Changing a nanobody against a DUF4416 family protein

The target is a DUF4416 family protein from Aquificota, possibly a single domain of it. The site is mostly helical, with aromatic side chains among several lysines, and extends onto nearby loops and strands. No experimental measurements are involved: all structures and binding effects here are computational predictions.

Target sequence: MKSLLLFALMWKDKENLEKVENHLKKFYGQFLIETAPFELPYSKYYFEEMGYPLFKKFVAVNYLTTHLNLANIKKHCMFIEDKYRNNRNRTVNIDPILVDEEKVLVATKKYRGNRIQIDKDIFVEIELWYHDKEFKSFLWTYLDYKENTEFFKKARKLLKKLKKEGKTS

Starting nanobody, 119 residues: EVQLVESGGGLVQPGGSLRLSCAASGRASSIFLVGWFRQAPGQEREFVALIVSFLGKTDYSDSAKGRFTISRDNAKNTVYLQMNSLKPEDTGVYFCAANLYDGEAGPYWGQGTQVTVSS

Predicted starting complex, target first:
């Protein structure tokens, strides 16, 4: 089962964002679609580490993978974050996302009861579920995912197109 | 868990070469990501080179590009950093760091090996 790789990128420092984007493109391929940047609403967790204001966007990458690889991609994202820390604080946060035909998944290090362990200290959370031609949210779905369901629908269509192209080659 | 031991550091003249080794033991066959970092006295640790096994790709800092090559010998569970055309600015302690499949999100670190480039 193949999924499309996406990233949620959050930054204060645009210079470091550009370096992170270049790294991700080198390793995973070109960005196919992305949202416009939006300002992150209040988050005690992120604002205390990274400062204020913070900006975020979603990007879809020309890379197909499986759910089995999500934890490894998360570890790579954390390695990239560590490369660009300032005084022990992240300057860019990178969350890997997988979109398959049925759902949107994100990797996280924090446990909650709705999260499934996929490695020693890495968990997966379903953010959106595709039902009745729409991505539906759950009680726990992050606000920015709820506000960008149309983008995730575009990513789902891209996944389907890329899967067809792989079958004909 | 994994243990990393760096070796191959030493004193070398400008323009010279060294090959660093990062030997892994324990769950070494599970390593998929290895990086080299260096730290000069009074400075923050800085990125040098990276290899990601499941992507088959490497990356280098601007200062390392064209002079340094990271490589992996899976049979020996060892990652190398070939350093050519060494400059005094390359002086520092070099550390390897590794991530495992089926392990903690943060990397395991080696103890470091000293590289001194001096005429």
């Amino acid at each position: 089962m193949k999924s499309l790789l996406l990233f949620a990128l959050m930054w204060k420092d645009k210079e470091n964002l550009e370096k992170v984007e270049n790294h991700l493109k080198k390793f995973y391929g070109q960005f196919l679609i992305e949202t416009a940047p939006f300002e992150l609403p209040y988050s005690k967790y992120y604002f205390e580490e990274m400062g204020y204001p913070l900006f975020k966007k979603f990007v879809a990458v020309n890379y197909l993978t499986t759910h089995l690889n999500l934890a490894n991609i998360k570890k790579h994202c954390m390695f990239i974050e560590d490369k660009y820390r300032n005084n022990r604080n992240r300057t860019v946060n990178i969350d890997p996302i997988l979109v398959d035909e049925e759902k949107v998944l994100v990797a996280t290090k924090k446990y909650r009861g709705n999260r499934i362990q996929i490695d020693k200290d890495i968990f997966v959370e379903i953010e959106l579920w595709y039902h009745d031609k729409e991505f539906k949210s759950f009680l726990w779905t992050y606000l920015d995912y709820k506000e960008n369901t149309e983008f995730f629908k575009k990513a789902r269509k891209l996944l389907k197109k890329l899967k067809k192209e792989g079958k004909t080659s | 868990e994994v243990q990393l031991v760096e070796s191959g550091g030493g004193l070398v003249q400008p323009g010279g070469s060294l090959r660093l080794s990062c030997a892994a033991s324990g769950r070494a066959s599970s390593i998929f990501l290895v990086g080299w970092f260096r730290q000069a006295p009074g400075q923050e640790r800085e990125f040098v080179a990276l290899i990601v096994s499941f992507l088959g790709k490497t990356d280098y800092s601007d200062s390392a590009k064209g002079r340094f090559t990271i490589s992996r010998d899976n049979a020996k569970n060892t990652v190398y950093l070939q350093m050519n055309s060494l400059k005094p600015e390359d002086t520092g302690v070099y550390f390897c760091a590794a991530n495992l499949y089926d392990g903690e999100a943060g990397p395991y670190w080696g103890q470091g090996t000293q590289v001194t480039v001096s005429s």

Numbering is sequential along each chain rather than by an antibody scheme. At the start, CDR1, CDR2 and part of the framework cover target F27, H76 and F79, while CDR3 runs past target K75 toward D119 to I122. Each round changes the best binder so far, called the parent.

Round 1 makes G56N in CDR2 and N99Y in CDR3, for a predicted gain. Position 56 has no lasting target contact either way. Binder N99 only grazes target K75 and F79, whereas the tyrosine's broad ring lies against both. That plausibly outweighs the loss of some CDR3 backbone hydrogen bonds, though neither change is tested alone here. Both carry forward.

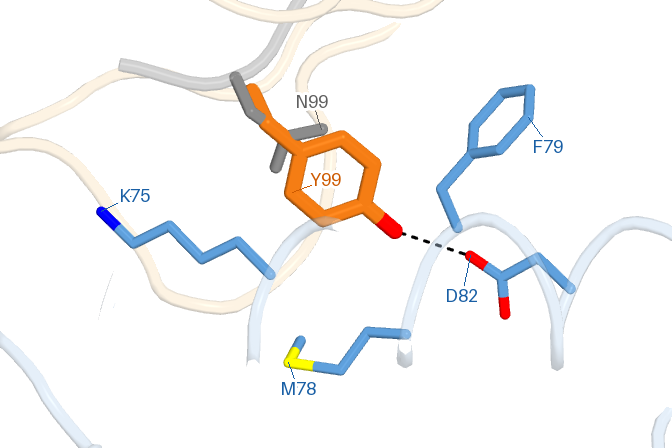
N99Y with target K75, M78, F79 and D82; the old side chain is gray, the new one orange and the target's residues blue. In every panel, a dashed line is a polar contact in that particular model; the text goes by what most predictions agree on, which may be fewer bonds.

Round 2 pairs L50F in CDR2 with Y99D and gives a large predicted loss. In the parent, L50 rests against target F27 and F79, and Y99 against target K75 and F79. The variant cannot be placed reliably, so crowding by the new ring and a charge beside nonpolar surface are only possible causes. As after any loss, the parent stays.

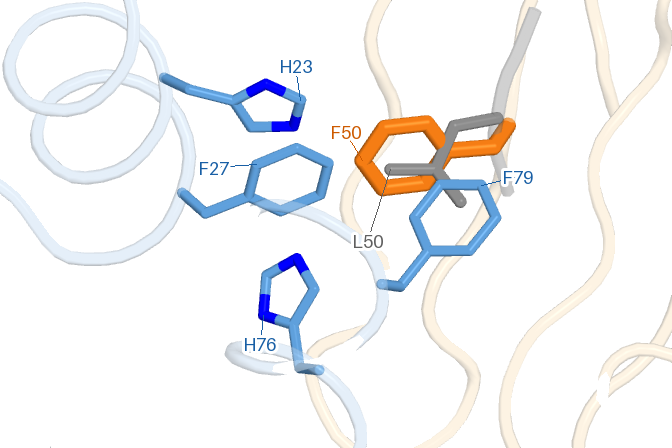
L50F with target H23, F27, H76 and F79.

Round 3 tries L50F with Y99P, and the result is a predicted loss. Binder F50 reaches the same rings as the leucine, but P99 keeps only target F79, letting go of K75. The binder shifts, gaining contacts through S30 and F32 while losing others through L33, F37 and F47. Either change could be responsible.

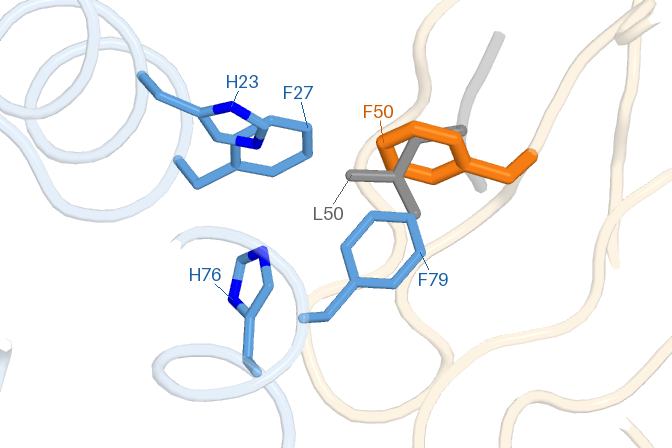
L50F beside target H23, F27, H76 and F79.

In round 4, L33V alone brings a large predicted loss. This CDR1 leucine sits against target H76 and F79, and with valine no dependable pose emerges. Valine is also nonpolar, but is shorter and branches next to the backbone, which suggests that reach and shape matter here.

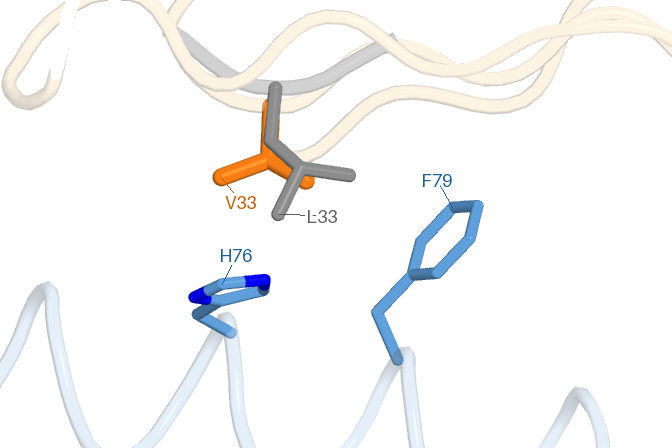
L33V with target H76 and F79.

Round 5 combines Y99N, D102G and E104P in CDR3 for a predicted gain. Position 99 keeps target K75 but gives up F79, and position 102 stays marginal. Proline at 104 still touches target K120, losing the glutamate's salt bridge but also its closeness to the like-charged target D121. Binder A105 regains a backbone hydrogen bond to that aspartate. Removing acids near an acidic stretch may be what helps. All three changes enter the parent.

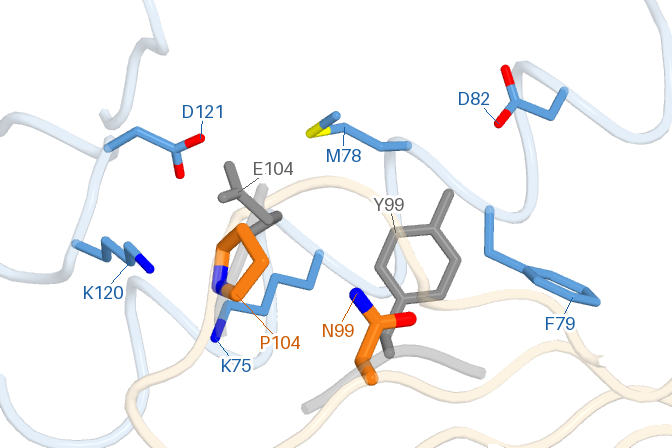
Y99N and E104P with target K75, F79, K120 and D121.

Round 6 applies N99Y by itself, and a predicted gain follows. The tyrosine adds target F79 to the asparagine's contact with K75, while binder A105 trades its hydrogen bond to target D121 for packing. Tyrosine carries forward, and its isolated effect suggests that round 5 gains despite Y99N.

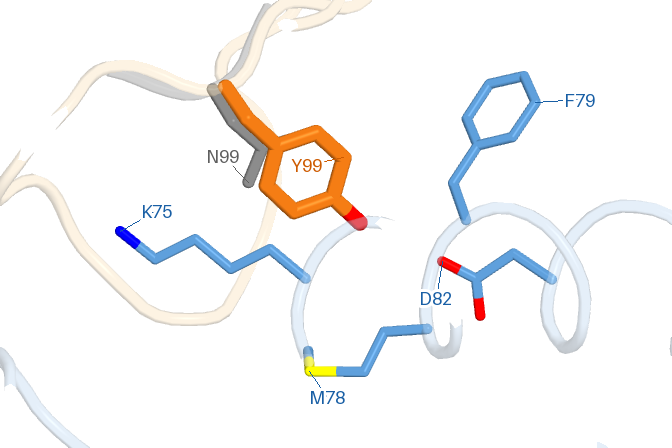
N99Y beside target K75, M78, F79 and D82.

Round 7 makes Y99F, G102N and P104S, at a large predicted loss. Binder F99 holds target K75 but not F79, N102 only brushes target D119, and S104 loses the proline's packing against target K120. The loop appears to sit more loosely, but no one change can be blamed.

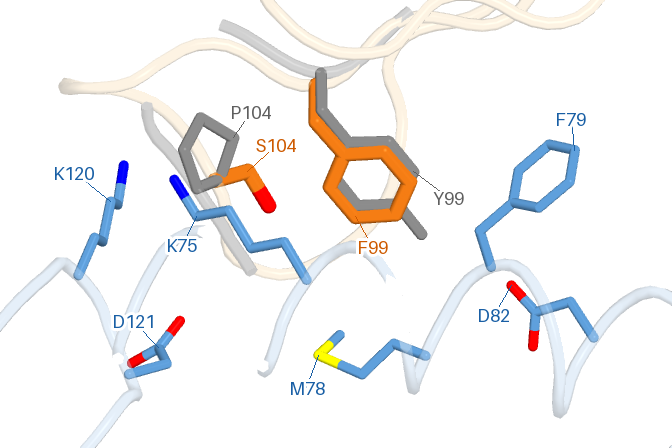
Y99F and P104S with target K75, F79, K120 and D121.

L33K, Y99F and P104E, together in round 8, produce a large predicted loss. The variant has no trustworthy placement. Lysine would put a charge where leucine covers target H76 and F79, phenylalanine drops the tyrosine's hydroxyl, and glutamate returns an acid near target D121. Any of these could contribute.

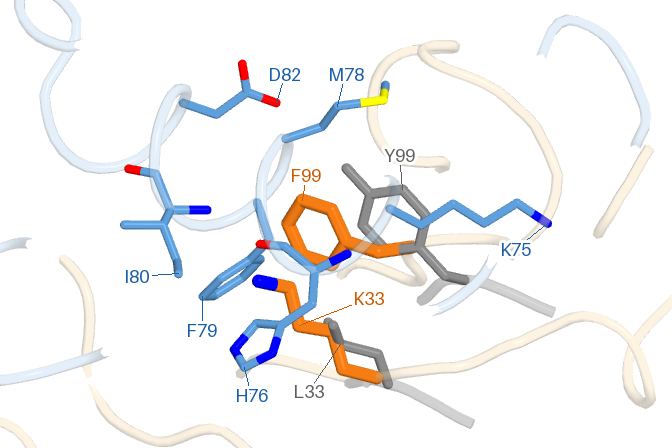
Y99F and L33K laid onto the parent's pose, with target K75, H76, F79 and I80.

Round 9 introduces T58P in CDR2 and A105G in CDR3; the predicted loss is large. In the parent, T58 skims target K26 and F27, and A105 nestles among target M78, K109, D121 and I122. The new pose is uncertain. Proline may distort the backbone, while glycine removes the methyl group available for packing.

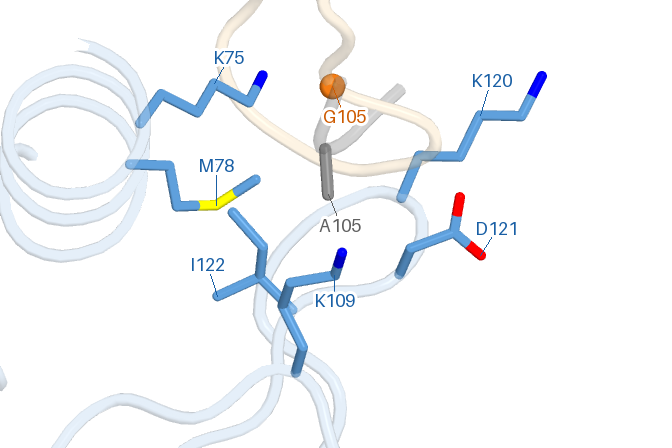
A105G laid onto the parent's pose, with target M78, K109, D121 and I122.

Round 10, with P104N and A105V, shows a large predicted loss. Binder N104 replaces packing against target K120 with a hydrogen bond, and V105 touches the same residues as the alanine. These contacts do not explain the result, although valine may be too bulky for the space.

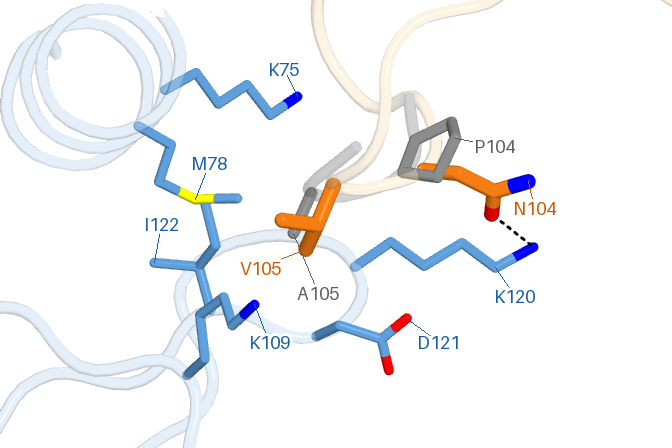
A105V and P104N with target M78, K109, K120, D121 and I122.

Round 11 tests L55D and G103T and returns a large predicted loss. The parent's L55 in CDR2 lies against target F27, Y28 and Y63, and its G103 backbone hydrogen-bonds to target K75. No convincing pose remains. Aspartate probably suits that aromatic patch poorly, and threonine may resist a loop shape that glycine allows.

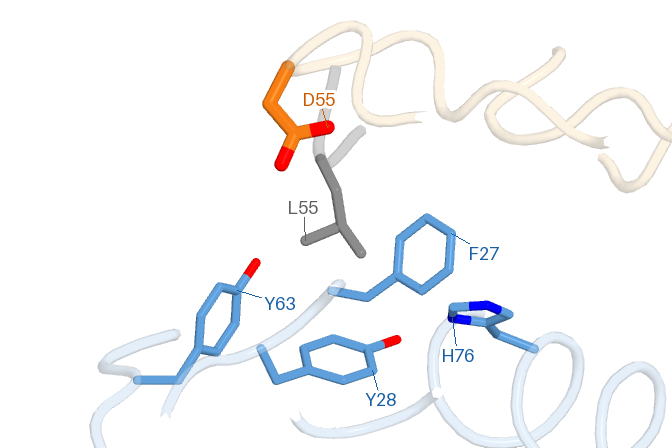
L55D with target F27, Y28, Y63 and H76.

In round 12, P104S and G106Y yield a predicted gain. Serine loosens the contact with target K120. Where binder G106 hardly reaches target M78, tyrosine lies against target K109 and hydrogen-bonds to it, a natural pairing for lysine's carbon chain and polar tip. Binder A105 leaves target M78 and K109, and binder F54 regains target N69. The tyrosine is the likelier contributor, but is not tested alone. Both changes are kept.

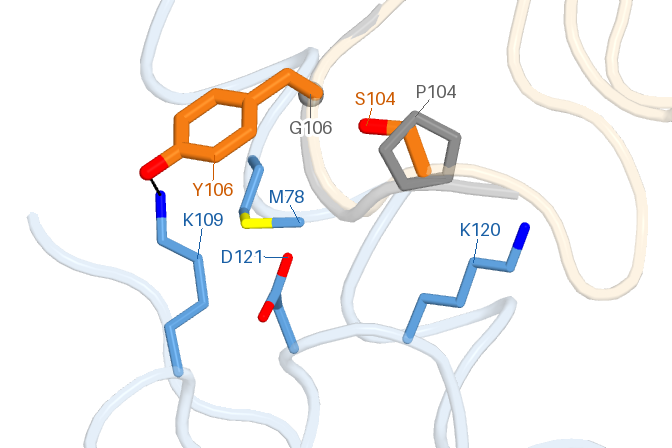
P104S and G106Y with target M78, K109, K120 and D121.

Round 13 couples K57L with L100P, giving a large predicted loss. In the parent, K57 hydrogen-bonds to the backbone of target K26 and leans on target F27, while the L100 backbone bonds to target K75. The variant's position is unresolved. Leucine cannot make the lysine's hydrogen bond, and proline may bend CDR3 out of place.

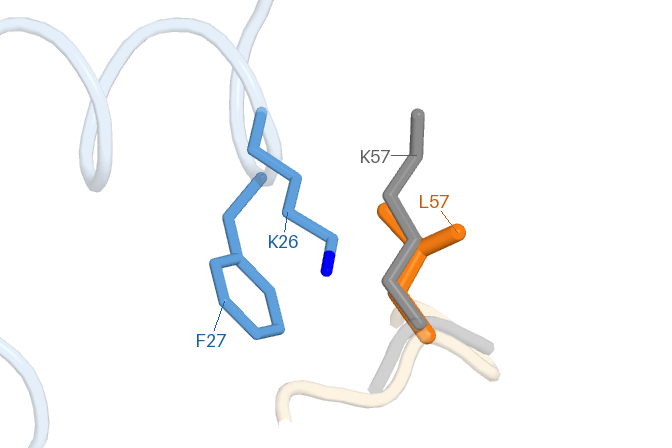
K57L with target K26 and F27.

Y99L, the only change in round 14, is a predicted loss. In this parent Y99 packs only against target K75, whereas leucine touches both K75 and F79. Binder D59 and A105 also gain contacts, though binder F47 leaves target F79. The contacts give no clear explanation, and touching F79 is evidently not the whole of tyrosine's advantage.

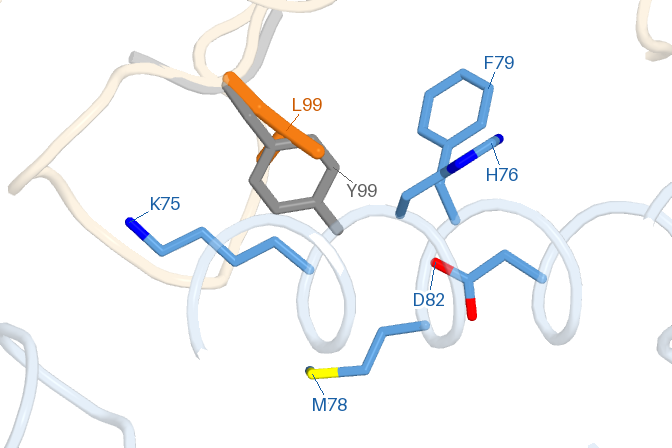
Y99L with target K75, H76, M78, F79 and D82.

Round 15 makes V52L and D59S in CDR2, with a large predicted loss. The parent's V52 fits against target F27 and H76, and its D59 forms salt bridges with target K26 and K83. The variant settles into no reliable pose. Serine lacks the charge for those bridges, and leucine may overfill the valine's space.

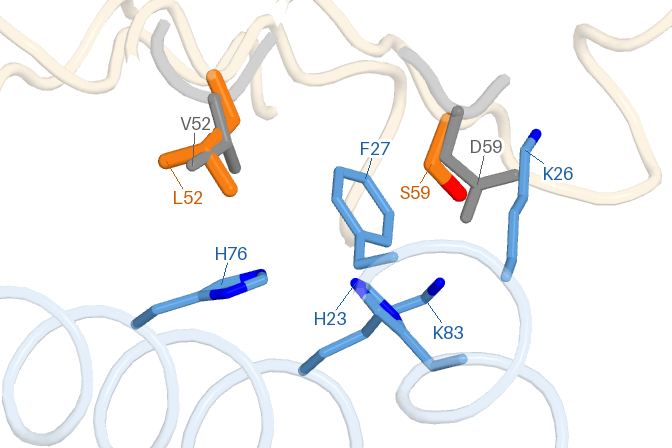
D59S and V52L with target H23, K26, F27, H76 and K83.

For round 16, R27W in CDR1 and Y101I in CDR3 lead to a large predicted loss. Binder position 27 makes no stable target contact before or after. Isoleucine loses the tyrosine's contact with target N72, and binder F54 leaves target N69, although binder K57 gains a hydrogen bond to the target backbone. The lost packing may matter, as may an indirect effect of tryptophan on CDR1.

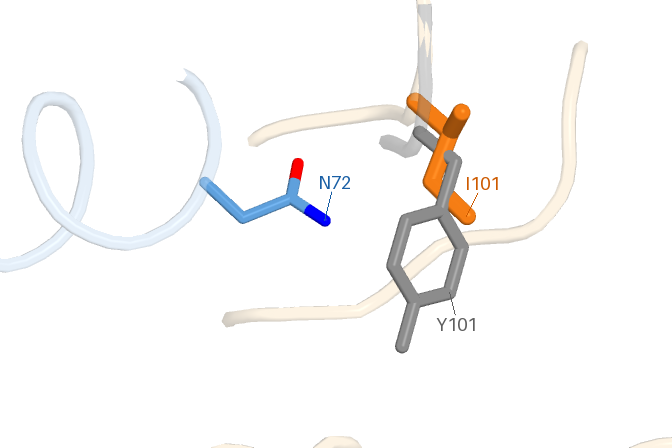
Y101I with target N72.

Round 17 joins L55T to Y101F, and the predicted loss is large. Binder F101 still meets target N72, but T55 keeps only target F27 and Y28, losing Y63. Nearby, binder F54 exchanges target N69 for Y28, and binder K57 loses its hydrogen bond to target K26. A smaller, more polar residue at 55 may unsettle CDR2, though the missing hydroxyl at 101 could also count.

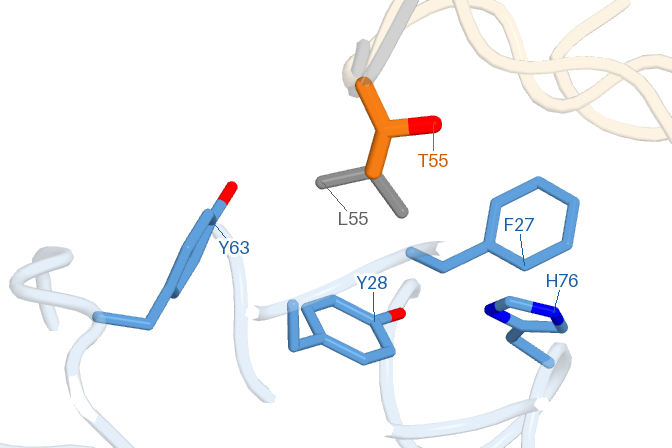
L55T with target F27, Y28, Y63 and H76.

Round 18 brings L100I and G102Q, and with them a large predicted loss. Binder position 100 keeps its backbone hydrogen bond to target K75, and position 102 remains at the fringe of the interface. The contacts leave this unexplained; altered backbone preferences in CDR3 are one possibility.

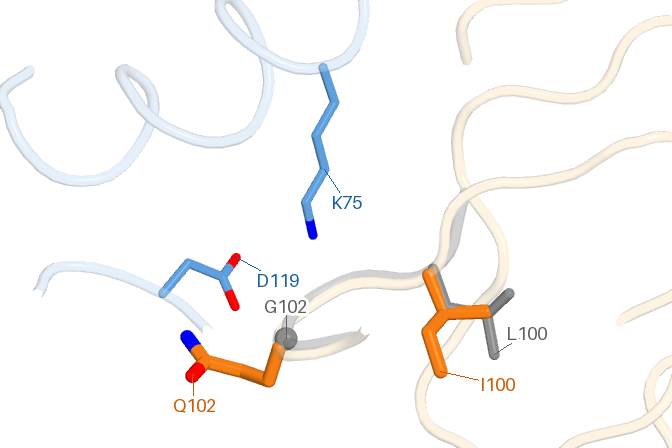
G102Q and L100I with target K75 and D119.

The best design overall comes from round 12. It carries G56N, N99Y, D102G, E104S and G106Y, and shows a large predicted gain over the start, with a confidently modelled interface.

Final nanobody: EVQLVESGGGLVQPGGSLRLSCAASGRASSIFLVGWFRQAPGQEREFVALIVSFLNKTDYSDSAKGRFTISRDNAKNTVYLQMNSLKPEDTGVYFCAAYLYGGSAYPYWGQGTQVTVSS

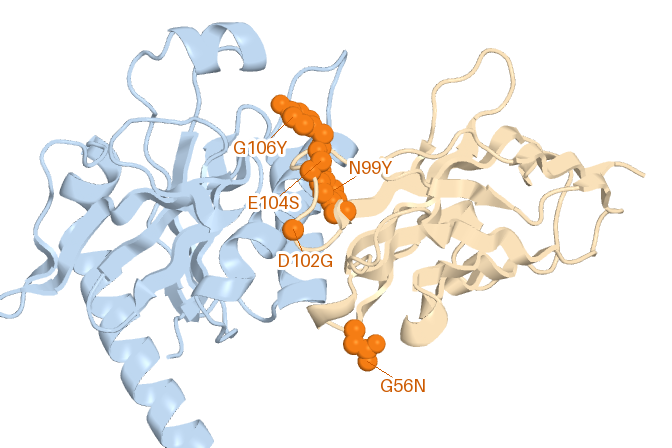
The whole final complex, with the target pale blue, the binder pale orange and side chains that differ from the start as orange spheres.

The predictions favor a binder that preserves a closely fitted nonpolar surface over target F27, H76 and F79, built from binder L33, F37, F47, L50 and V52. Binder L55 extends it to target Y28 and Y63, and the aromatic F32, F54 and Y101 gather around target N72. At its edge, the favored design keeps an acid at 59 for target K26 and K83, and a lysine at 57 to hydrogen-bond with the target backbone.

In CDR3, the predictions favor tyrosine at 99 against target K75 and at 106 against target K109, with small, uncharged residues from 102 to 105 and the backbone bonds from L100 and G103 to target K75 intact. They disfavor valine at 33 and asparagine or leucine at 99, each tested alone. Less certainly, because those changes come in combinations, they argue against charge or extra bulk in the nonpolar surface, larger residues at 102, 103 or 105, and proline at 58, 99 or 100.